User: The target is a four helix bundle protein from Salinimicrobium marinum.

Target sequence: MSDWSSTIKRRQVHNFQNLKIWQKAMDIAEQTYLTSSEFPKQEKYGLTDQIRRSAVSVPSHIAEGAVRNTDGEFRNFFGIASGSSKELLSQMILSHRLNMISKDKI

Starting binder: MDELIAEILTLIDAIHMARLGLDPDTVEVEYDADERTYYLFIPGREQIPMANTSEGIYALLDEGEEIIDELAQ

In silico complex, binder last:
Amino acid sequence: MSDWSSTIKRRQVHNFQNLKIWQKAMDIAEQTYLTSSEFPKQEKYGLTDQIRRSAVSVPSHIAEGAVRNTDGEFRNFFGIASGSSKELLSQMILSHRLNMISKDKI
Amino acid sequence: MDELIAEILTLIDAIHMARLGLDPDTVEVEYDADERTYYLFIPGREQIPMANTSEGIYALLDEGEEIIDELAQ
């Protein structure tokens, strides 16, 4: 049984770490750090930095939205998380198109 | 990389469902062959028509125009 949607909407959730959506976002952030560690070193302050910022933003705003008391604030923070997740997707696709992780480095 | 992109897409869908207050485990989808339309049933709400699977869900989130274009690839 999922424990995220109905409970979150109707009350503040003080333990956001039990939320499946937050756990997934944290897993994705971890994988993003691992994947981007293989990016070329010249990207340290470029795509590597940007993609990691996007990846961390997702679970951060999920956690913030989950502890809010109003539906408006909840929707606002989850909207920011939605935008950050789409930004992450775009950046990950770009890294793939640019062969940021060559077959030789895998 | 392909697996991570798929995981990100799944997360995007989950965030959209959460913004609507939907639990993916409680939402039912039915197909009406006469109308060639998928219908979304949400407990406590009336039947919601869907044009397609994920496109219909995104249209219900008021972000569907731009997301539909992306999903139509």

Every structure and effect discussed here is a model's prediction, untested by experiment.

The first mutant is M1→H + I8→L, in the binder's opening loop and first helix. Neither original residue has reliable contacts, since the starting binder has no well-defined pose. Is this variant a poorer binder?

Expert: No, it is predicted to be equivalent. Its placement is also uncertain, and the starting sequence remains the working design.

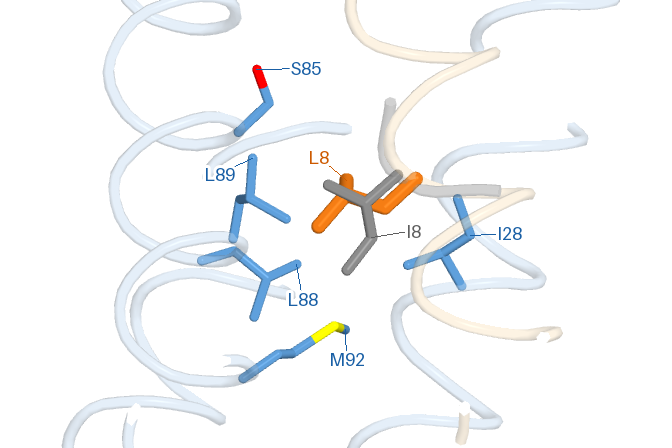
I8→L near target I28, L88, L89 and M92, with the old side chain gray, the new one orange and target residues blue. The close-ups each come from a single predicted structure, whose polar contacts are dashed; only those that persist from model to model count as bonds in the text.

User: Does the binder do worse after R45→K, in its third strand?

Expert: No, it is expected to bind about the same. The swap keeps the positive charge, and no clear pose emerges.

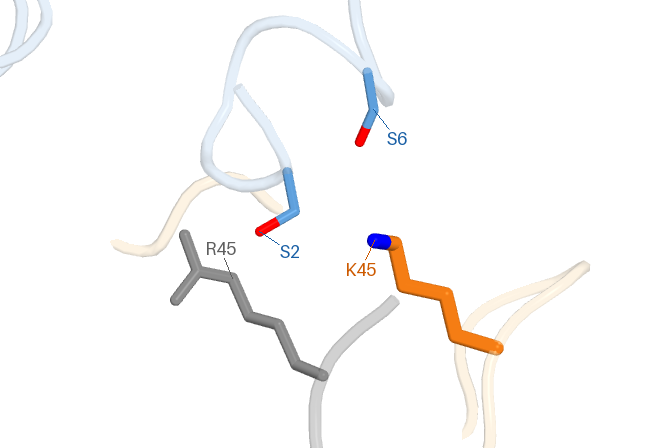
R45→K near target S2 and S6, with the old binder overlaid on the new pose.

User: How does R19→M + D25→S, in the first helix and following loop, compare with the working design?

Expert: It matches it closely in predicted affinity. Removing these two charges leaves the placement unresolved.

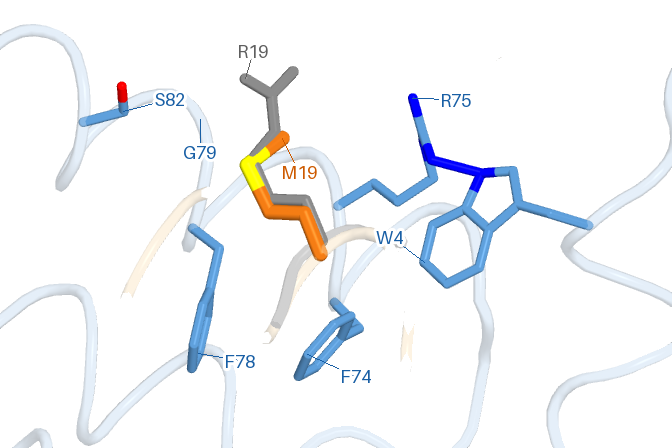
R19→M near target F74, R75, F78 and G79.

User: Would L9→E + M17→R, both in the first helix, hurt binding?

Expert: No, the model suggests no real effect. Two hydrophobic side chains become charged, and the binder still lacks a definite position.

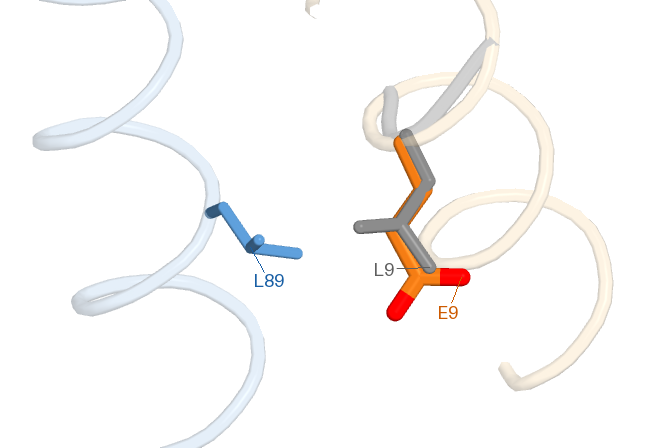
L9→E near target L89.

User: Does L9→K + I15→S, in that same helix, strengthen, weaken or preserve binding?

Expert: It weakens it, by this estimate. Losing hydrophobic surface may matter, but without a trustworthy pose, contacts cannot explain the drop.

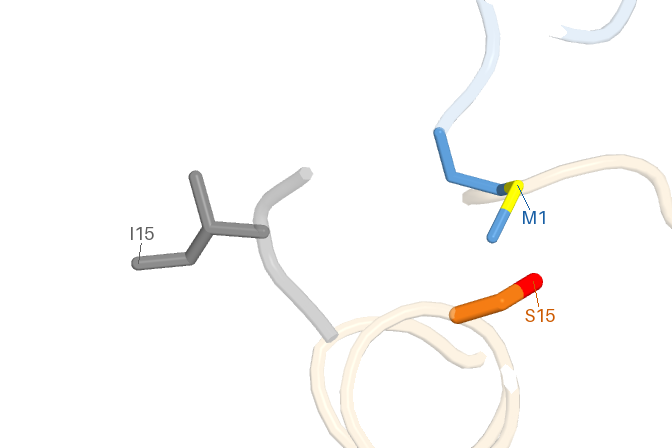
I15→S near target M1, with the old binder overlaid on the new pose.

User: Does the L11→I variant, again in the first helix, bind less well?

Expert: No, just as well in the prediction. The side chain changes only its branching, and the pose stays uncertain. None of the mutations so far is kept.

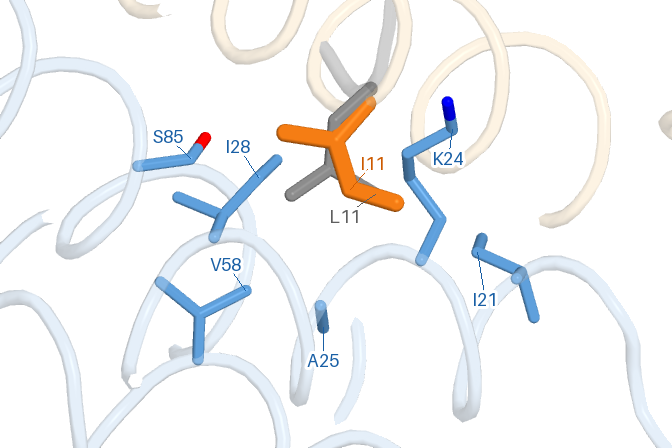
L11→I near target A25, I28 and V58.

User: Next is L4→F + P43→K, in the first helix and a loop, still with no known contacts. Is it a poorer binder?

Expert: No, it is predicted to be far better, and it becomes the working design. A clear pose appears, with binder F4 against target I28, Q31, T32 and M92, while binder K43 makes no lasting contact. The larger aromatic ring plausibly anchors the helix on this largely nonpolar patch, although neither mutation is tested alone.

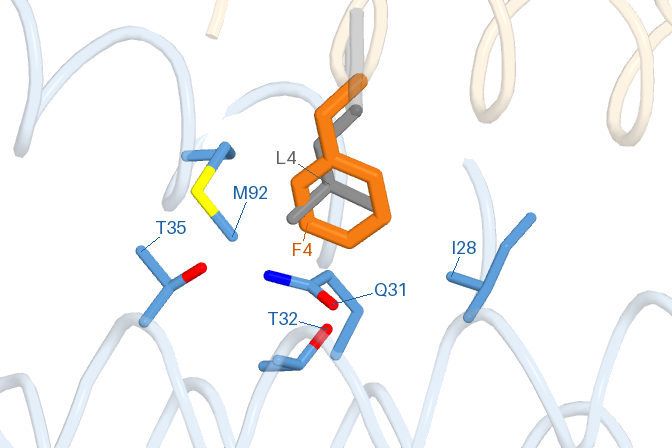
L4→F near target I28, Q31, T32 and M92.

User: Binder E35, in a loop, and L40, in the second strand, have no stable target contacts. Is binding worse after E35→K + L40→V?

Expert: No, it is computed to be about the same. Binder L22 picks up target R75, but both new residues stay off the interface, which probably explains the tolerance. The working design is unchanged.

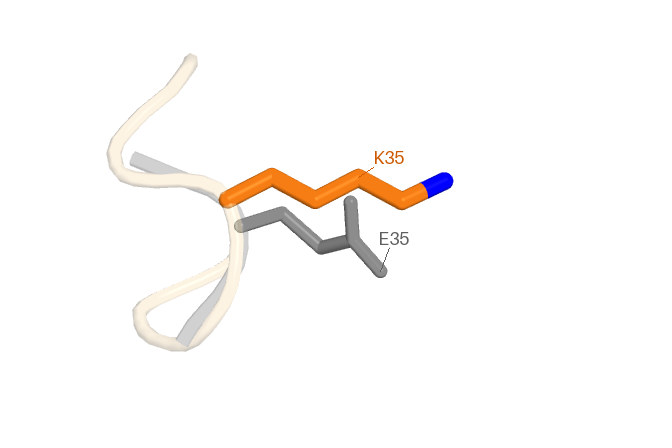
E35→K, with no target residue close enough to show.

User: Binder E7, in the first helix, rests on target K24 and I28 and forms a salt bridge with K24. How does E7→V compare?

Expert: It falls short of the working design in predicted affinity and is dropped. Valine touches the same residues but cannot form the salt bridge. Binder R19 also loses its hydrogen bond to the backbone of target R75, while binder M1 and I15 gain contacts with target I106 and F78, respectively. The lost polar interactions may be responsible, along with valine's poor fit in helices.

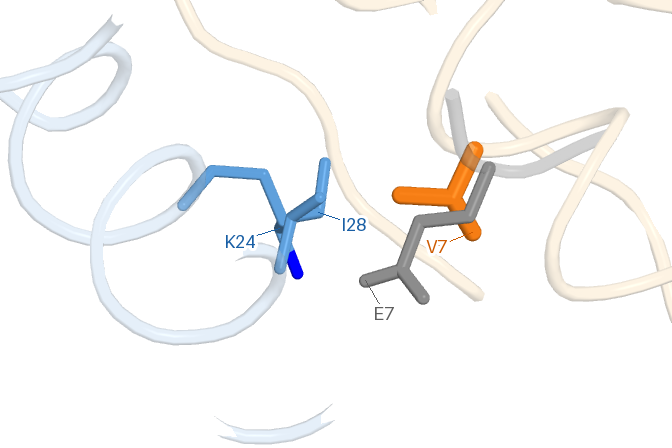
E7→V near target K24 and I28.

User: Binder M1 lies against target M92 and I101, while binder A72, in the second helix, has no consistent contact. Would M1→R + A72→F hurt?

Expert: Yes, it is predicted to hurt badly, and the pose is no longer reliable. A charge likely suits that hydrophobic spot poorly, though the bulky F72 could also disturb the binder. Neither is kept.

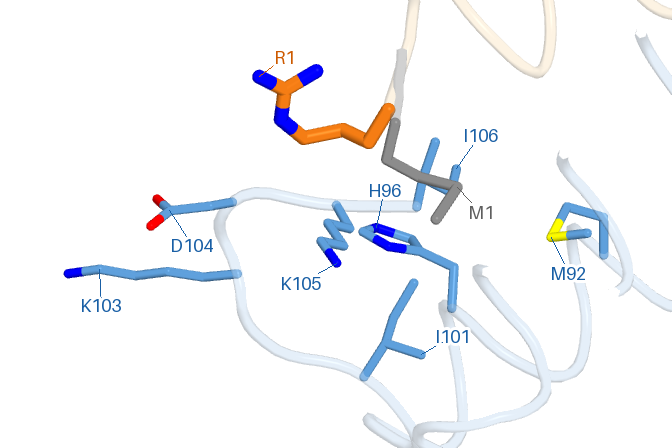
M1→R near target M92, H96 and I101.

User: Binder I12, in the first helix, touches target S85, K86 and L89, and the binder's loop residue P24 touches target L19, F74 and F78. What is your estimate for I12→D + P24→Y?

Expert: It greatly weakens binding, by this estimate, and is discarded. No dependable pose remains. Burying an aspartate beside target L89 would be costly, and replacing proline could reshape the loop, so either may be responsible.

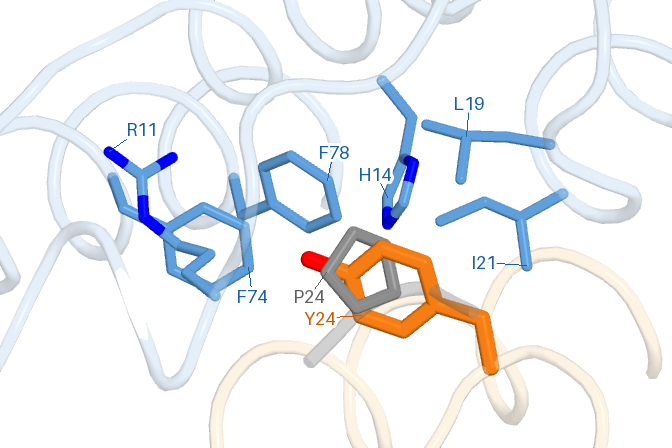
P24→Y near target L19, F74 and F78.

User: Binder I8 nestles against target I28, L88, L89 and M92, and binder E28, in the first strand, meets target K20. Does I8→M + E28→W bind less well?

Expert: No, it is expected to bind just as well, so the working design stays. The pose shifts: binder M8 keeps these partners except M92, and binder W28 still meets K20. Binder I5 replaces L9 on target L89, binder I15 reaches target F78, and binder E30 pairs with target K24 as binder E7 pulls away. These gains and losses seem to cancel.

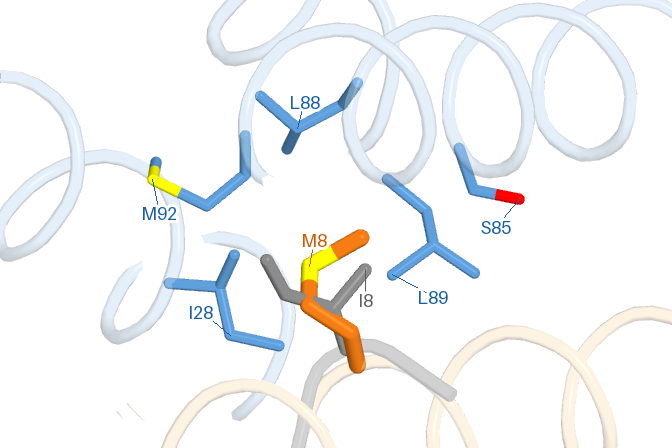
I8→M near target I28, L88, L89 and M92.

User: The binder's loop residue L22 contacts target D71 and F74, and its backbone hydrogen-bonds to target R11. Binder L61, in the second helix, touches target I93. Is L22→H + L61→W a poorer binder?

Expert: No, an equivalent one in the model, and it is not adopted. Binder H22 only grazes target F74, and binder W61 has no persistent contact, suggesting that the original contacts contribute little in this pose.

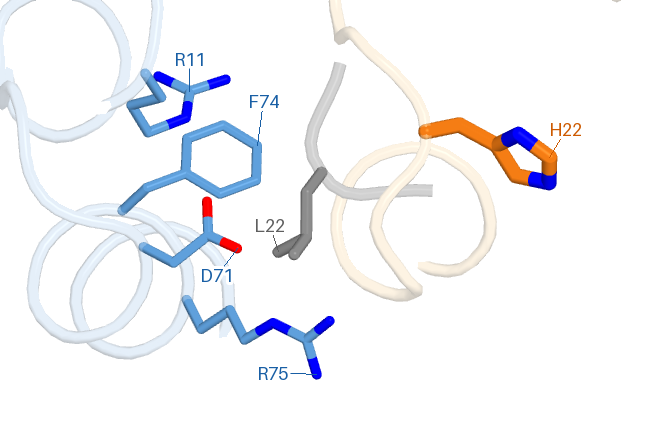
L22→H near target R11, D71 and F74.

User: Binder D13 is in the first helix but makes no regular contact with the target. Is binding worse after D13→N?

Expert: No, it is predicted to be far better, and this becomes the working design. N13 has no lasting contact either, but the pose shifts. Binder L11 gains target V58, binder I15 gains target F78, and binder G21 forms a backbone hydrogen bond with target W4. The E7 salt bridge and R19 hydrogen bond both disappear, so neither is indispensable. Removing the charge may let the helix settle differently, though the contacts do not show how.

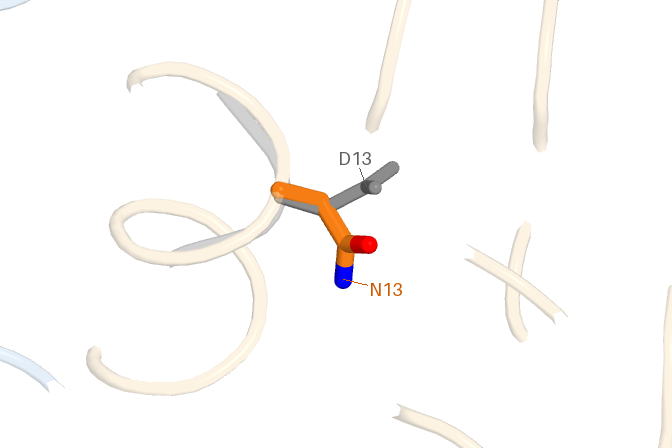
D13→N, with no target residue close enough to show.

User: Binder L11 now sits on target A25, I28 and V58, while the binder's loop residue D23 just brushes target W4. How does L11→M + D23→Y compare?

Expert: It falls short in predicted affinity and is set aside. Binder M11 adds target K24 and S85, Y23 has no stable contact, and binder R19 regains its hydrogen bond. However, binder G21 loses its bond to target W4, binder E7 leaves target I28, and binder D25 leaves target K20. The longer methionine or the bulky tyrosine may unseat the helix and loop.

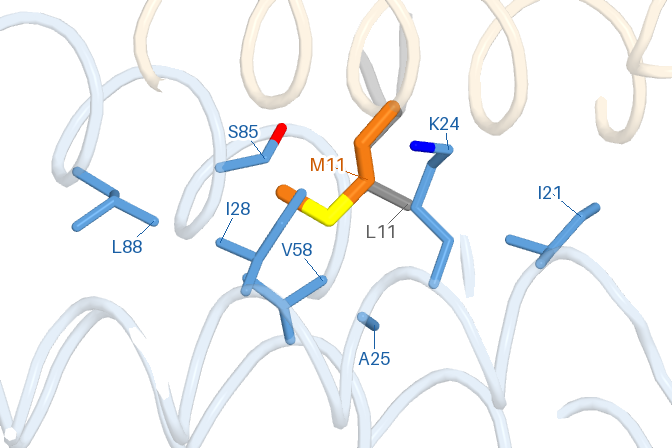
L11→M near target K24, A25, I28, V58 and S85.

User: Binder R45 and P49, in the third strand, make no sustained target contact. Would R45→E + P49→K hurt?

Expert: No, it is predicted to help, and both mutations are kept. The new residues also stay off the interface, so contacts do not explain the gain. Altered charge or a more regular strand without proline might contribute.

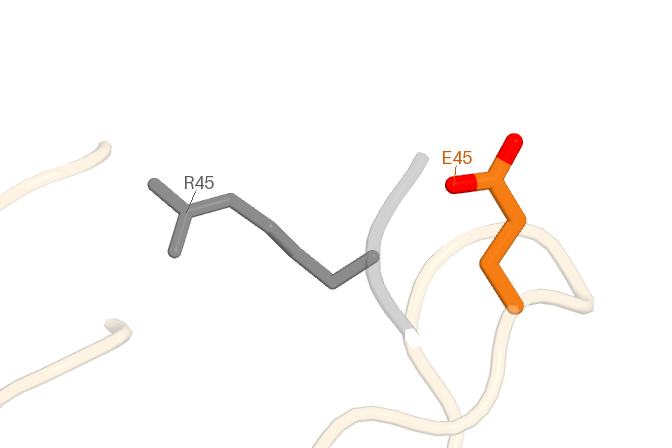
R45→E, with the old binder overlaid on the new pose and no target residue close enough to show.

User: Which design is best overall, and what does this target want?

Expert: The best carries L4→F + D13→N + P43→K + R45→E + P49→K. It has a well-defined modelled interface and is predicted to bind far better than the start.

Final binder: MDEFIAEILTLINAIHMARLGLDPDTVEVEYDADERTYYLFIKGEEQIKMANTSEGIYALLDEGEEIIDELAQ

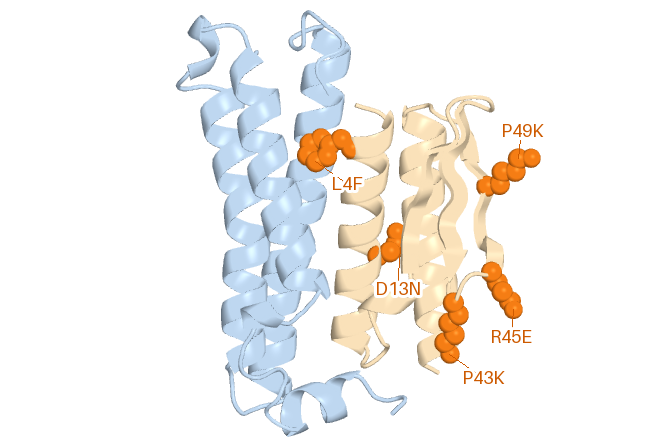
The whole final complex, with the target pale blue, the binder pale orange and side chains that differ from the start as orange spheres.

The predictions favor a hydrophobic face along the binder's first helix. At one end, binder M1, aromatic F4, I5 and I8 gather around target M92, with F4 and I8 also covering target I28. In the middle, aliphatic L11 meets target A25, I28 and V58, and I12 meets target S85, K86 and L89. At the far end, binder I15, A18 and R19 cover target F78.

In the following loop, binder G21 hydrogen-bonds to the backbone of target W4, and binder P24 rests on target W4 and I21. The second helix adds nonpolar I57 and L61 on target L89, with hydroxyl-bearing S54 and Y58 hydrogen-bonding to target R97 and S90, respectively.

The predictions also favor neutral asparagine over aspartate at binder position 13, and disfavor valine at 7. They suggest avoiding charges at 1 and 12, serine at 15, methionine at 11 and tyrosine at 23 or 24, although each of these comes from a double mutant and its individual cost is uncertain.